A binder for this site has to grip a short strand and its flanking loops, where a tryptophan, two arginines, an aspartate and prolines sit close together. Backbone hydrogen bonds, opposite charges and nonpolar surfaces all need partners within a small space. The target is a berberine/berberine-like domain-containing protein from Enterobacterales, possibly just one domain of it, and the binder is an antibody Fv. All structures and outcomes here, whether gains, losses or no change, are computational predictions rather than measurements.

Target sequence: MLTPLEILKENAEKPTGWRIDPRSPAGKSYLKYREWPVCDLKAKLQGLYDPNVFYTKHTLIKAVCSL

Starting Fv: VH: QVQLVQSGAEVKKPGSSVKVSCKASGGTVEDLGIGWVRQAPGQGLEWVGSVFPSYGVINYARKFQGRVTITADKSSNIAYMELTSLRFEDTAVYYCARSEYYLNIDTGNFTPIELDVWGQGTTVTVSS VL: QSALTQPPSASGSPGQSVTISCTGTYNDIGDNDAVSWYQQHAGKVPKLMIFEVSKRASGVPDRFSGSKSGNTASLTVSGLQAEDEADYYCSSARFSDSEIVFGGGTKLTVL

Predicted starting complex, target first:
Amino acid sequence: MLTPLEILKENAEKPTGWRIDPRSPAGKSYLKYREWPVCDLKAKLQGLYDPNVFYTKHTLIKAVCSL
Amino acid sequence: QVQLVQSGAEVKKPGSSVKVSCKASGGTVEDLGIGWVRQAPGQGLEWVGSVFPSYGVINYARKFQGRVTITADKSSNIAYMELTSLRFEDTAVYYCARSEYYLNIDTGNFTPIELDVWGQGTTVTVSS
Amino acid sequence: QSALTQPPSASGSPGQSVTISCTGTYNDIGDNDAVSWYQQHAGKVPKLMIFEVSKRASGVPDRFSGSKSGNTASLTVSGLQAEDEADYYCSSARFSDSEIVFGGGTKLTVL
Repeated sequence: MLTPLEILKENAEKPTGWRIDPRSPAGKSYLKYREWPVCDLKAKLQGLYDPNVFYTKHTLIKAVCSL
Repeated sequence: QVQLVQSGAEVKKPGSSVKVSCKASGGTVEDLGIGWVRQAPGQGLEWVGSVFPSYGVINYARKFQGRVTITADKSSNIAYMELTSLRFEDTAVYYCARSEYYLNIDTGNFTPIELDVWGQGTTVTVSS
Repeated sequence: QSALTQPPSASGSPGQSVTISCTGTYNDIGDNDAVSWYQQHAGKVPKLMIFEVSKRASGVPDRFSGSKSGNTASLTVSGLQAEDEADYYCSSARFSDSEIVFGGGTKLTVL
């Protein structure tokens, strides 16, 4: 499993053609954080991110889920 | 918008093989899930298998395991389904369709779930 | 023999409602959000109508609705119209085997 820093470095977009499986524990966490605004996701990361980089929301959610 | 156009009708003898093509437009086959469904005359729908090339995911229905091969060719933007050792009961219309997937982020497993864009179908007749 | 059981036929008069059932196991229906419904007119290709139990596919009128109770999924067609006459198939994702399974189909006749 990737660390929050590794996830932020990847900064991947969510690929098309699939949806998060809502039945799994990590899936439930992902779907919860999908409803959060970007500012709150960044606050939860507590400065681990580079403030000069535009991160996809998918990346921010994955990083938060990996804390 | 994604469209899927299939190859033309085939007449085959028992024991032979058929390879049906499914050309994508409005998207790249590498980034699509492509599922295959067949329908024998007067019968219901039967899932054969699927491929999600970007993730290296291939699934076959247990009934067809060992006789079916599903592939995608990125350069031509065509997906293929090959069925070998043909029998009379393999006579059917074979559809390709864009397949959505669930990703289980705990396990990394992909599971095909629904088929939302369908090709026009390819009739395969197995007769002697 | 289909993994999901549907009645072979159903009928209704224009303007009425009809419900088509799809019964499976706990794993295939009861604890499974990946349940879908397809419409197929005679001689035509199937069309996705409902996914995730109750979500309508793009362009599908709101008189088509999906629901689930226990191990039975249901497709309800309200305000029945002549063009609704078709075969209807349910499906679910079988997560243990990574397969899609279909019901046997229901022929809906508009009287």

Numbering is sequential along each chain. Binder residues carry VH or VL, and unprefixed residues are the target's. Each round is compared with the parent, the best design up to that point. At the start, CDR-H3 pairs its backbone with G17, R19 and D21, aromatic side chains gather around W18, and glutamates from both chains meet R19.

Round 1 makes the substitution VH F110L in CDR-H3, where the phenylalanine rests against W18. The variant ranks worse. It yields no reliable pose, so any explanation is tentative, but leucine may be a poor replacement for a flat ring beside the indole.

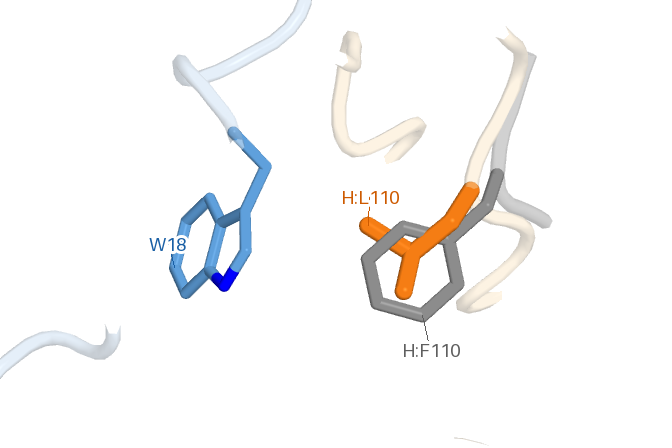
VH F110L beside W18, with the variant laid onto the parent's pose, the old side chain gray, the new one orange and target residues blue. Dashes in these pictures mark polar contacts in a single prediction; only those that persist from model to model count as bonds in the text.

Round 2 combines VH Y102F, VH D106S and VL F51L. In CDR-H3, the tyrosine lies against R19, D21 and P22, and the aspartate hydrogen-bonds to S24 and the A26 backbone. The framework phenylalanine touches R19. The set is predicted to be harmful, and the model cannot place it with confidence. A hydroxyl, a charge and a ring vanish together, so the cost cannot be assigned.

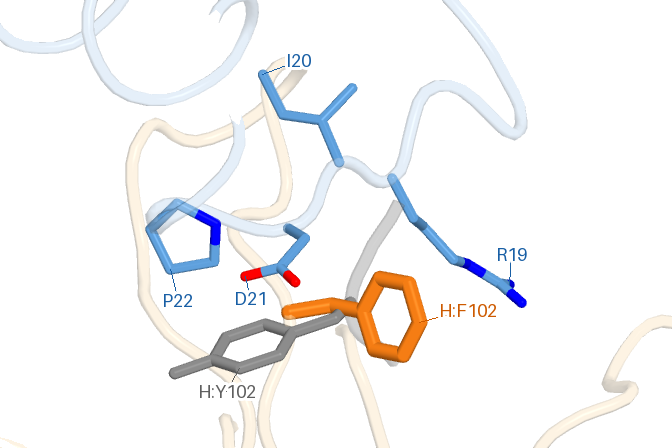
VH Y102F with R19, I20, D21 and P22.

Round 3 tests VL F51M alone, again replacing the ring against R19. This ranks worse and leaves the pose uncertain. An aromatic face can support an arginine in a way that flexible methionine probably cannot.

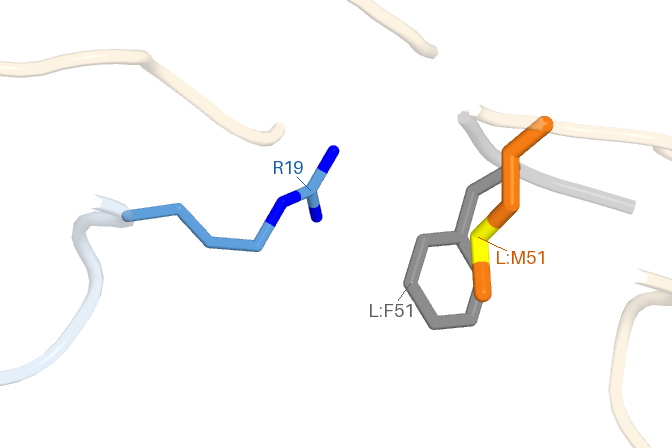
VL F51M next to R19.

In round 4, VH L103E changes a CDR-H3 leucine that touches W18 and pairs its backbone with R19 and D21. The design ranks better and becomes the parent. Glutamate keeps those contacts and adds a hydrogen bond to W18 and a salt bridge with K62, while VH Y55 gives up its own bond to W18. VH Y102 and VH I105 now reach I20. The gain likely comes from a side chain that can both lie along the indole and accept a hydrogen bond.

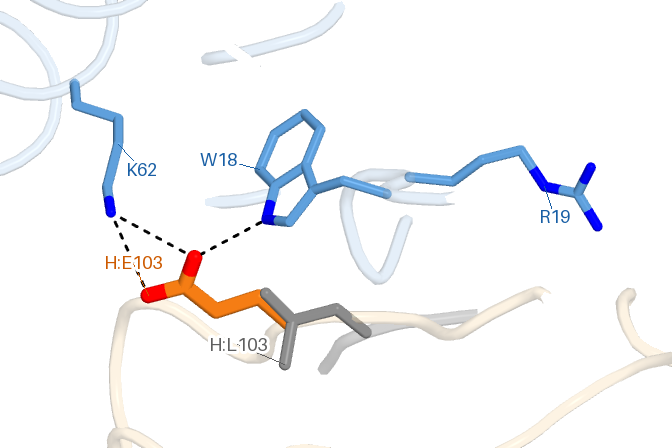
VH L103E with W18, R19 and K62.

Round 5 tries VH Y102D, at the tyrosine covering R19 through P22. It ranks far worse, with no dependable pose. Aspartate might seem a match for R19, but it gives up the ring's broad surface and could bring negative charge near D21.

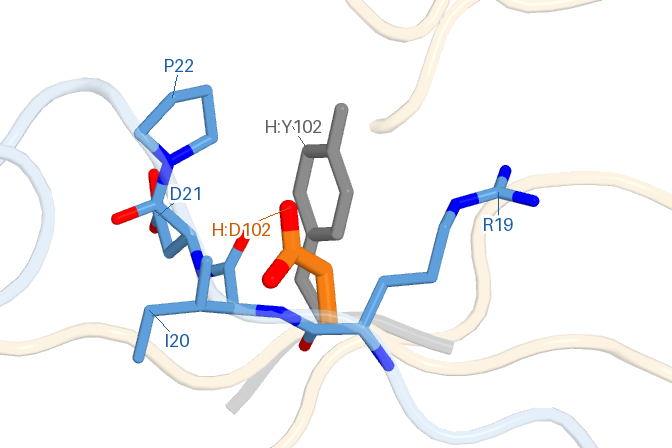
VH Y102D laid onto the parent's pose, with R19, I20, D21 and P22.

Round 6 introduces VH I113A at a CDR-H3 residue that only grazes R19. The substitution is predicted to be helpful and is kept. Alanine hardly touches R19 either, but VH Y102 gains a hydrogen bond to it and VL F95 extends over D21 and P22. The K62 salt bridge and the tyrosine's contact with I20 are lost. The benefit seems indirect, perhaps from the loop settling differently.

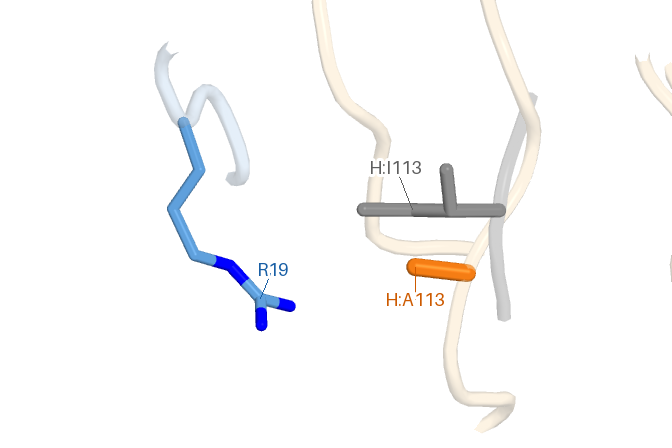
VH I113A near R19.

Round 7 brings together VH E103L, VH A113G and VL F95R. The glutamate bonds to W18, the alanine skims R19, and the CDR-L3 phenylalanine covers D21, P22 and R23. The result ranks worse. The Fv adopts a different pose, with VH L103 against I20, Y30 and L31 and VL R95 just brushing G17. Losing the original strand pairing may explain the drop, though no single substitution can be blamed.

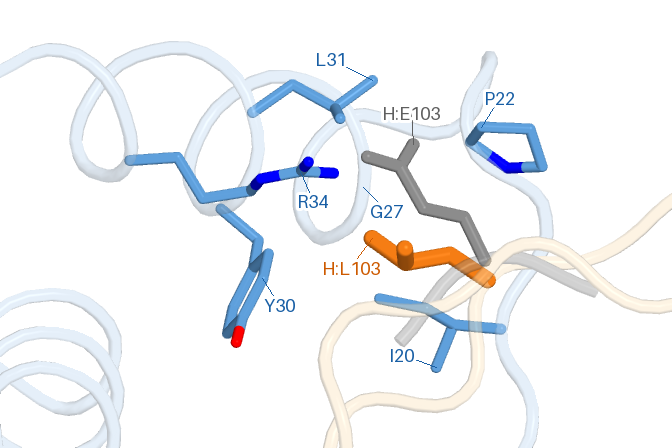
VH E103L with the old binder laid onto the new pose, showing I20, P22, Y30 and L31.

Round 8 pairs VH N104E, at a CDR-H3 asparagine touching D21, with VL F95K, at the ring over D21 to R23. Together they are predicted to be very harmful, and no clear pose emerges. Either could place like charges together, glutamate by D21 or lysine by R23.

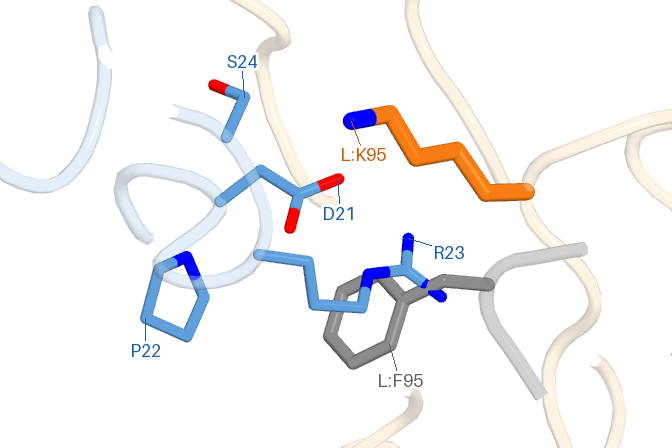
VL F95K with D21, P22, R23 and S24.

Round 9 is VH Y102T, replacing the tyrosine that now hydrogen-bonds to R19 as well as covering it, D21 and P22. The variant ranks far worse and cannot be placed reliably. Threonine retains a hydroxyl but is presumably too short to span these residues.

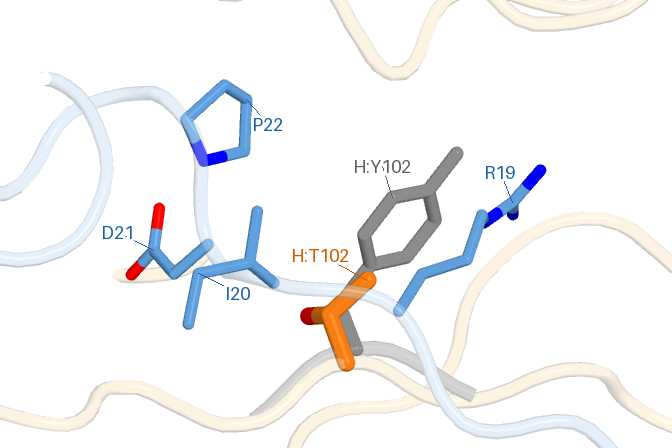
VH Y102T with R19, I20, D21 and P22.

Round 10 makes VH Y55F, VH E114R and VL F95L. The CDR-H2 tyrosine has only a glancing contact with P15, the CDR-H3 glutamate forms a salt bridge with R19, and the phenylalanine lies over D21 to R23. This combination ranks far worse, without a trustworthy pose. Charge reversal beside R19 is a plausible cause, but the other substitutions may contribute.

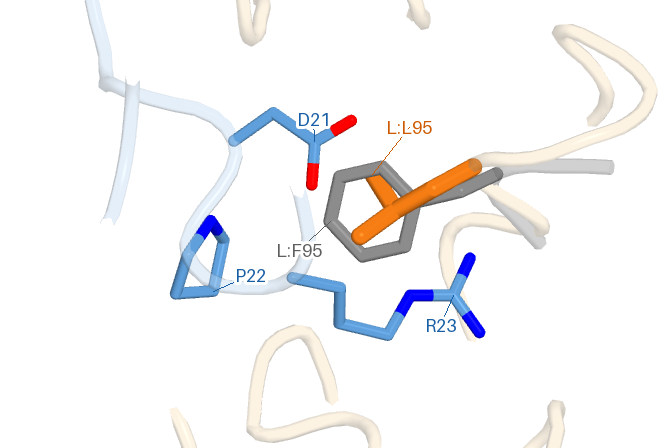
VL F95L with D21, P22 and R23.

In round 11, VH Y102N and VH D106E alter the tyrosine on R19, D21 and P22 and the aspartate bonded to S24 and A26. The pair is predicted to be strongly harmful, and its pose is unresolved. Losing the ring may be enough, although the longer acid could also fit poorly.

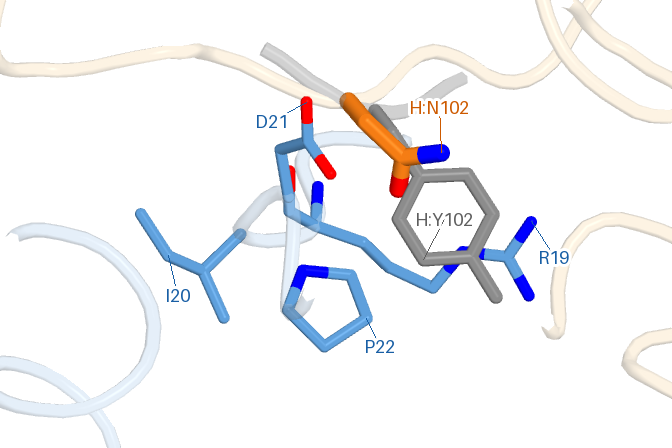
VH Y102N with R19, I20, D21 and P22.

Round 12 combines VH I105L, at a CDR-H3 residue against I20 and A26, with VH E114I, at the salt bridge to R19. The design ranks better, and both carry forward. Leucine touches I20 and Y30, while isoleucine and VL F51 lie against R19. However, VH Y102 loses its hydrogen bond and VL K55 brings a positive charge near R19. The contacts do not clearly explain the gain, but this particular salt bridge appears dispensable.

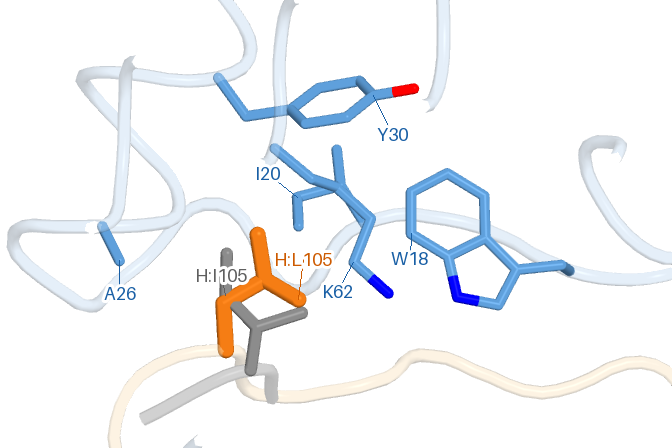
VH I105L with I20, A26 and Y30.

Round 13 puts tyrosine at two positions: VH D106Y, where aspartate bonds to S24 and A26, and VL F51Y, where phenylalanine meets R19. It ranks far worse, and the model settles on no convincing pose. A bulky ring may crowd the A26 region, or the added hydroxyl may not fit near R19.

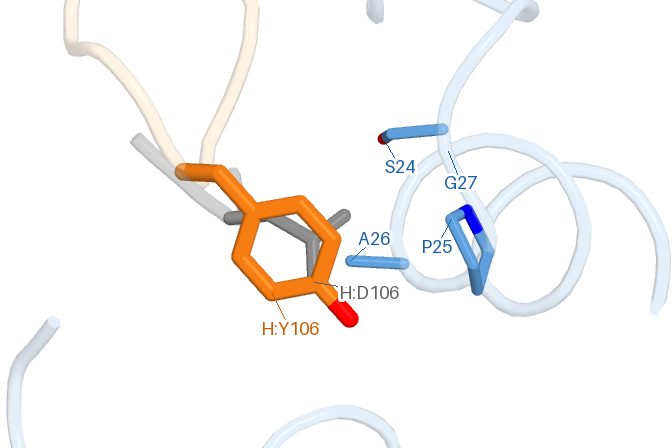
VH D106Y with S24, P25, A26 and G27.

Round 14 makes VH L105P, VL N27D and VL E52D. The leucine touches I20 and Y30, the CDR-L1 asparagine has no consistent target contact, and the CDR-L2 glutamate forms a salt bridge with R19. The set is predicted to be helpful and gives the new parent. Proline sits against I20 and A26, VL D27 gains a salt bridge and a backbone hydrogen bond with R23, and VL D52 keeps the R19 bridge. VH Y102 bonds to R19 again, while VH D106 leaves S24 and VL F51 leaves R19. The new charge pair and a stiffer loop could both help, but this round cannot separate them.

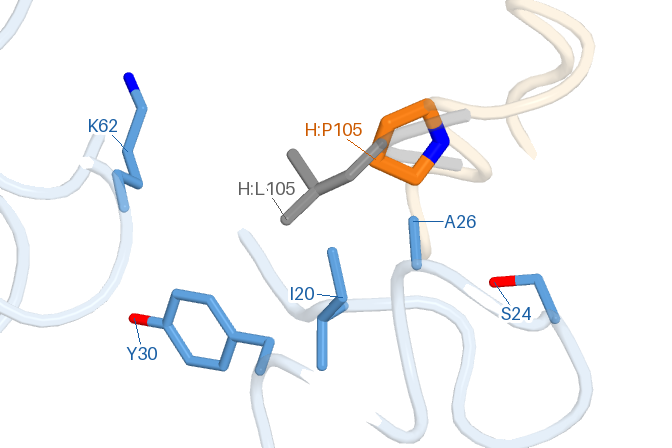
VH L105P with I20, A26 and Y30.

Round 15 tests VL D27M at the aspartate paired with R23. The design ranks far worse. The backbone hydrogen bond survives, but the salt bridge disappears, as does the bond from VH Y102 to R19. This suggests that the negative charge itself matters here.

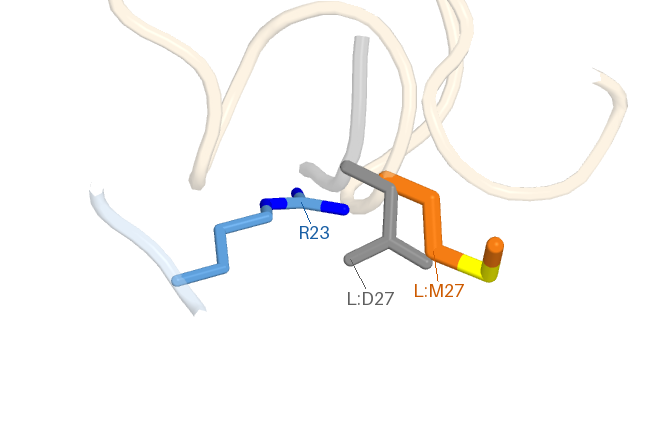
VL D27M beside R23.

Round 16 tries VH D106Q, where aspartate touches P25 and A26 and bonds to the A26 backbone. It is predicted to be very harmful. Glutamine retains only the contact with A26, and VH Y102 again loses its bond to R19. A short carboxylate probably suits the exposed backbone at this helix start better than a longer, neutral amide.

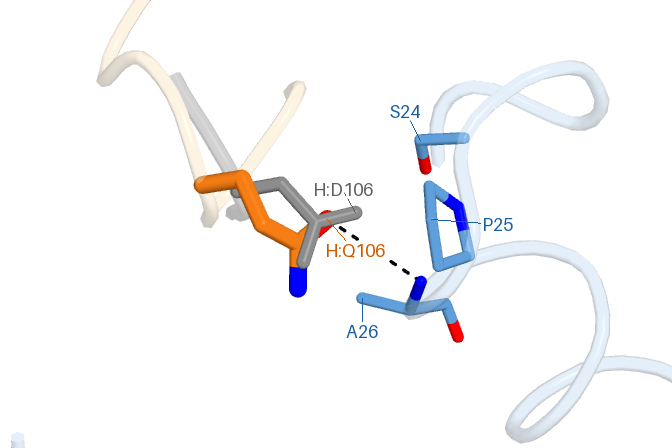
VH D106Q with S24, P25 and A26.

Round 17 places VH Y102K at the tyrosine spanning R19, D21 and P22. It ranks far worse and has no credible pose. Lysine lacks the flat surface and may be repelled by R19.

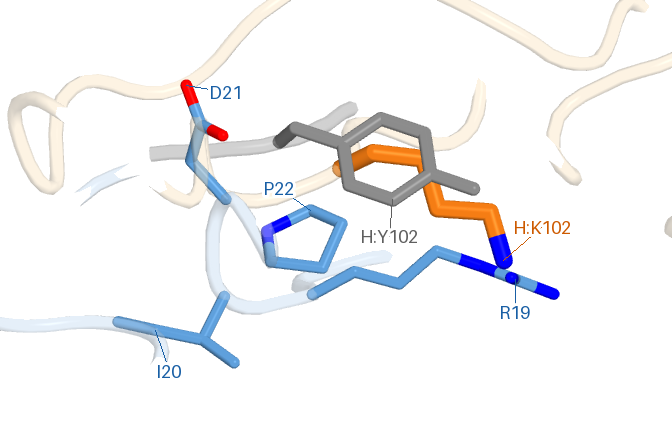
VH Y102K laid onto the parent's pose, with R19, I20, D21 and P22.

The best design overall comes from round 14. Relative to the start it carries VH L103E, VH I105P, VH I113A, VH E114I, VL N27D and VL E52D. It ranks far better than the starting Fv, and its predicted interface is of moderate confidence.

Final Fv: VH: QVQLVQSGAEVKKPGSSVKVSCKASGGTVEDLGIGWVRQAPGQGLEWVGSVFPSYGVINYARKFQGRVTITADKSSNIAYMELTSLRFEDTAVYYCARSEYYENPDTGNFTPAILDVWGQGTTVTVSS VL: QSALTQPPSASGSPGQSVTISCTGTYDDIGDNDAVSWYQQHAGKVPKLMIFDVSKRASGVPDRFSGSKSGNTASLTVSGLQAEDEADYYCSSARFSDSEIVFGGGTKLTVL

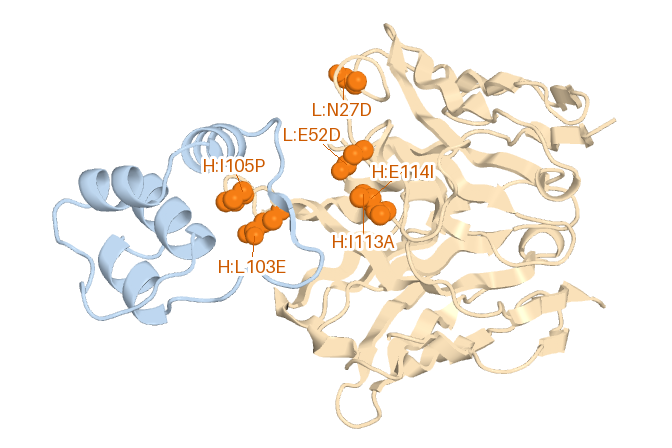
The final complex, with the target pale blue, the binder pale orange and side chains that differ from the start as orange spheres.

The predictions favor a CDR-H3 that pairs with the G17 to D21 backbone through VH Y101 and VH E103, with that glutamate also bonding to W18. They favor tyrosine at VH 102, where every replacement, alone or combined, ranks lower, and aspartate at VH 106 against the A26 backbone. The arginines are best met by acids: VH E100 and VL D52 for R19, and VL D27 for R23. A nonpolar residue at VH 105 suits I20, and alanine is preferred to isoleucine at VH 113. VL F95 covers D21 to R23, though its replacements appear only in combinations.

The predictions argue against trading the rings at VH 102, VH 110 or VL 51 for nonaromatic side chains, lengthening VH 106, or removing the charge at VL 27. Less certainly, they also discourage adding positive charge beside either arginine.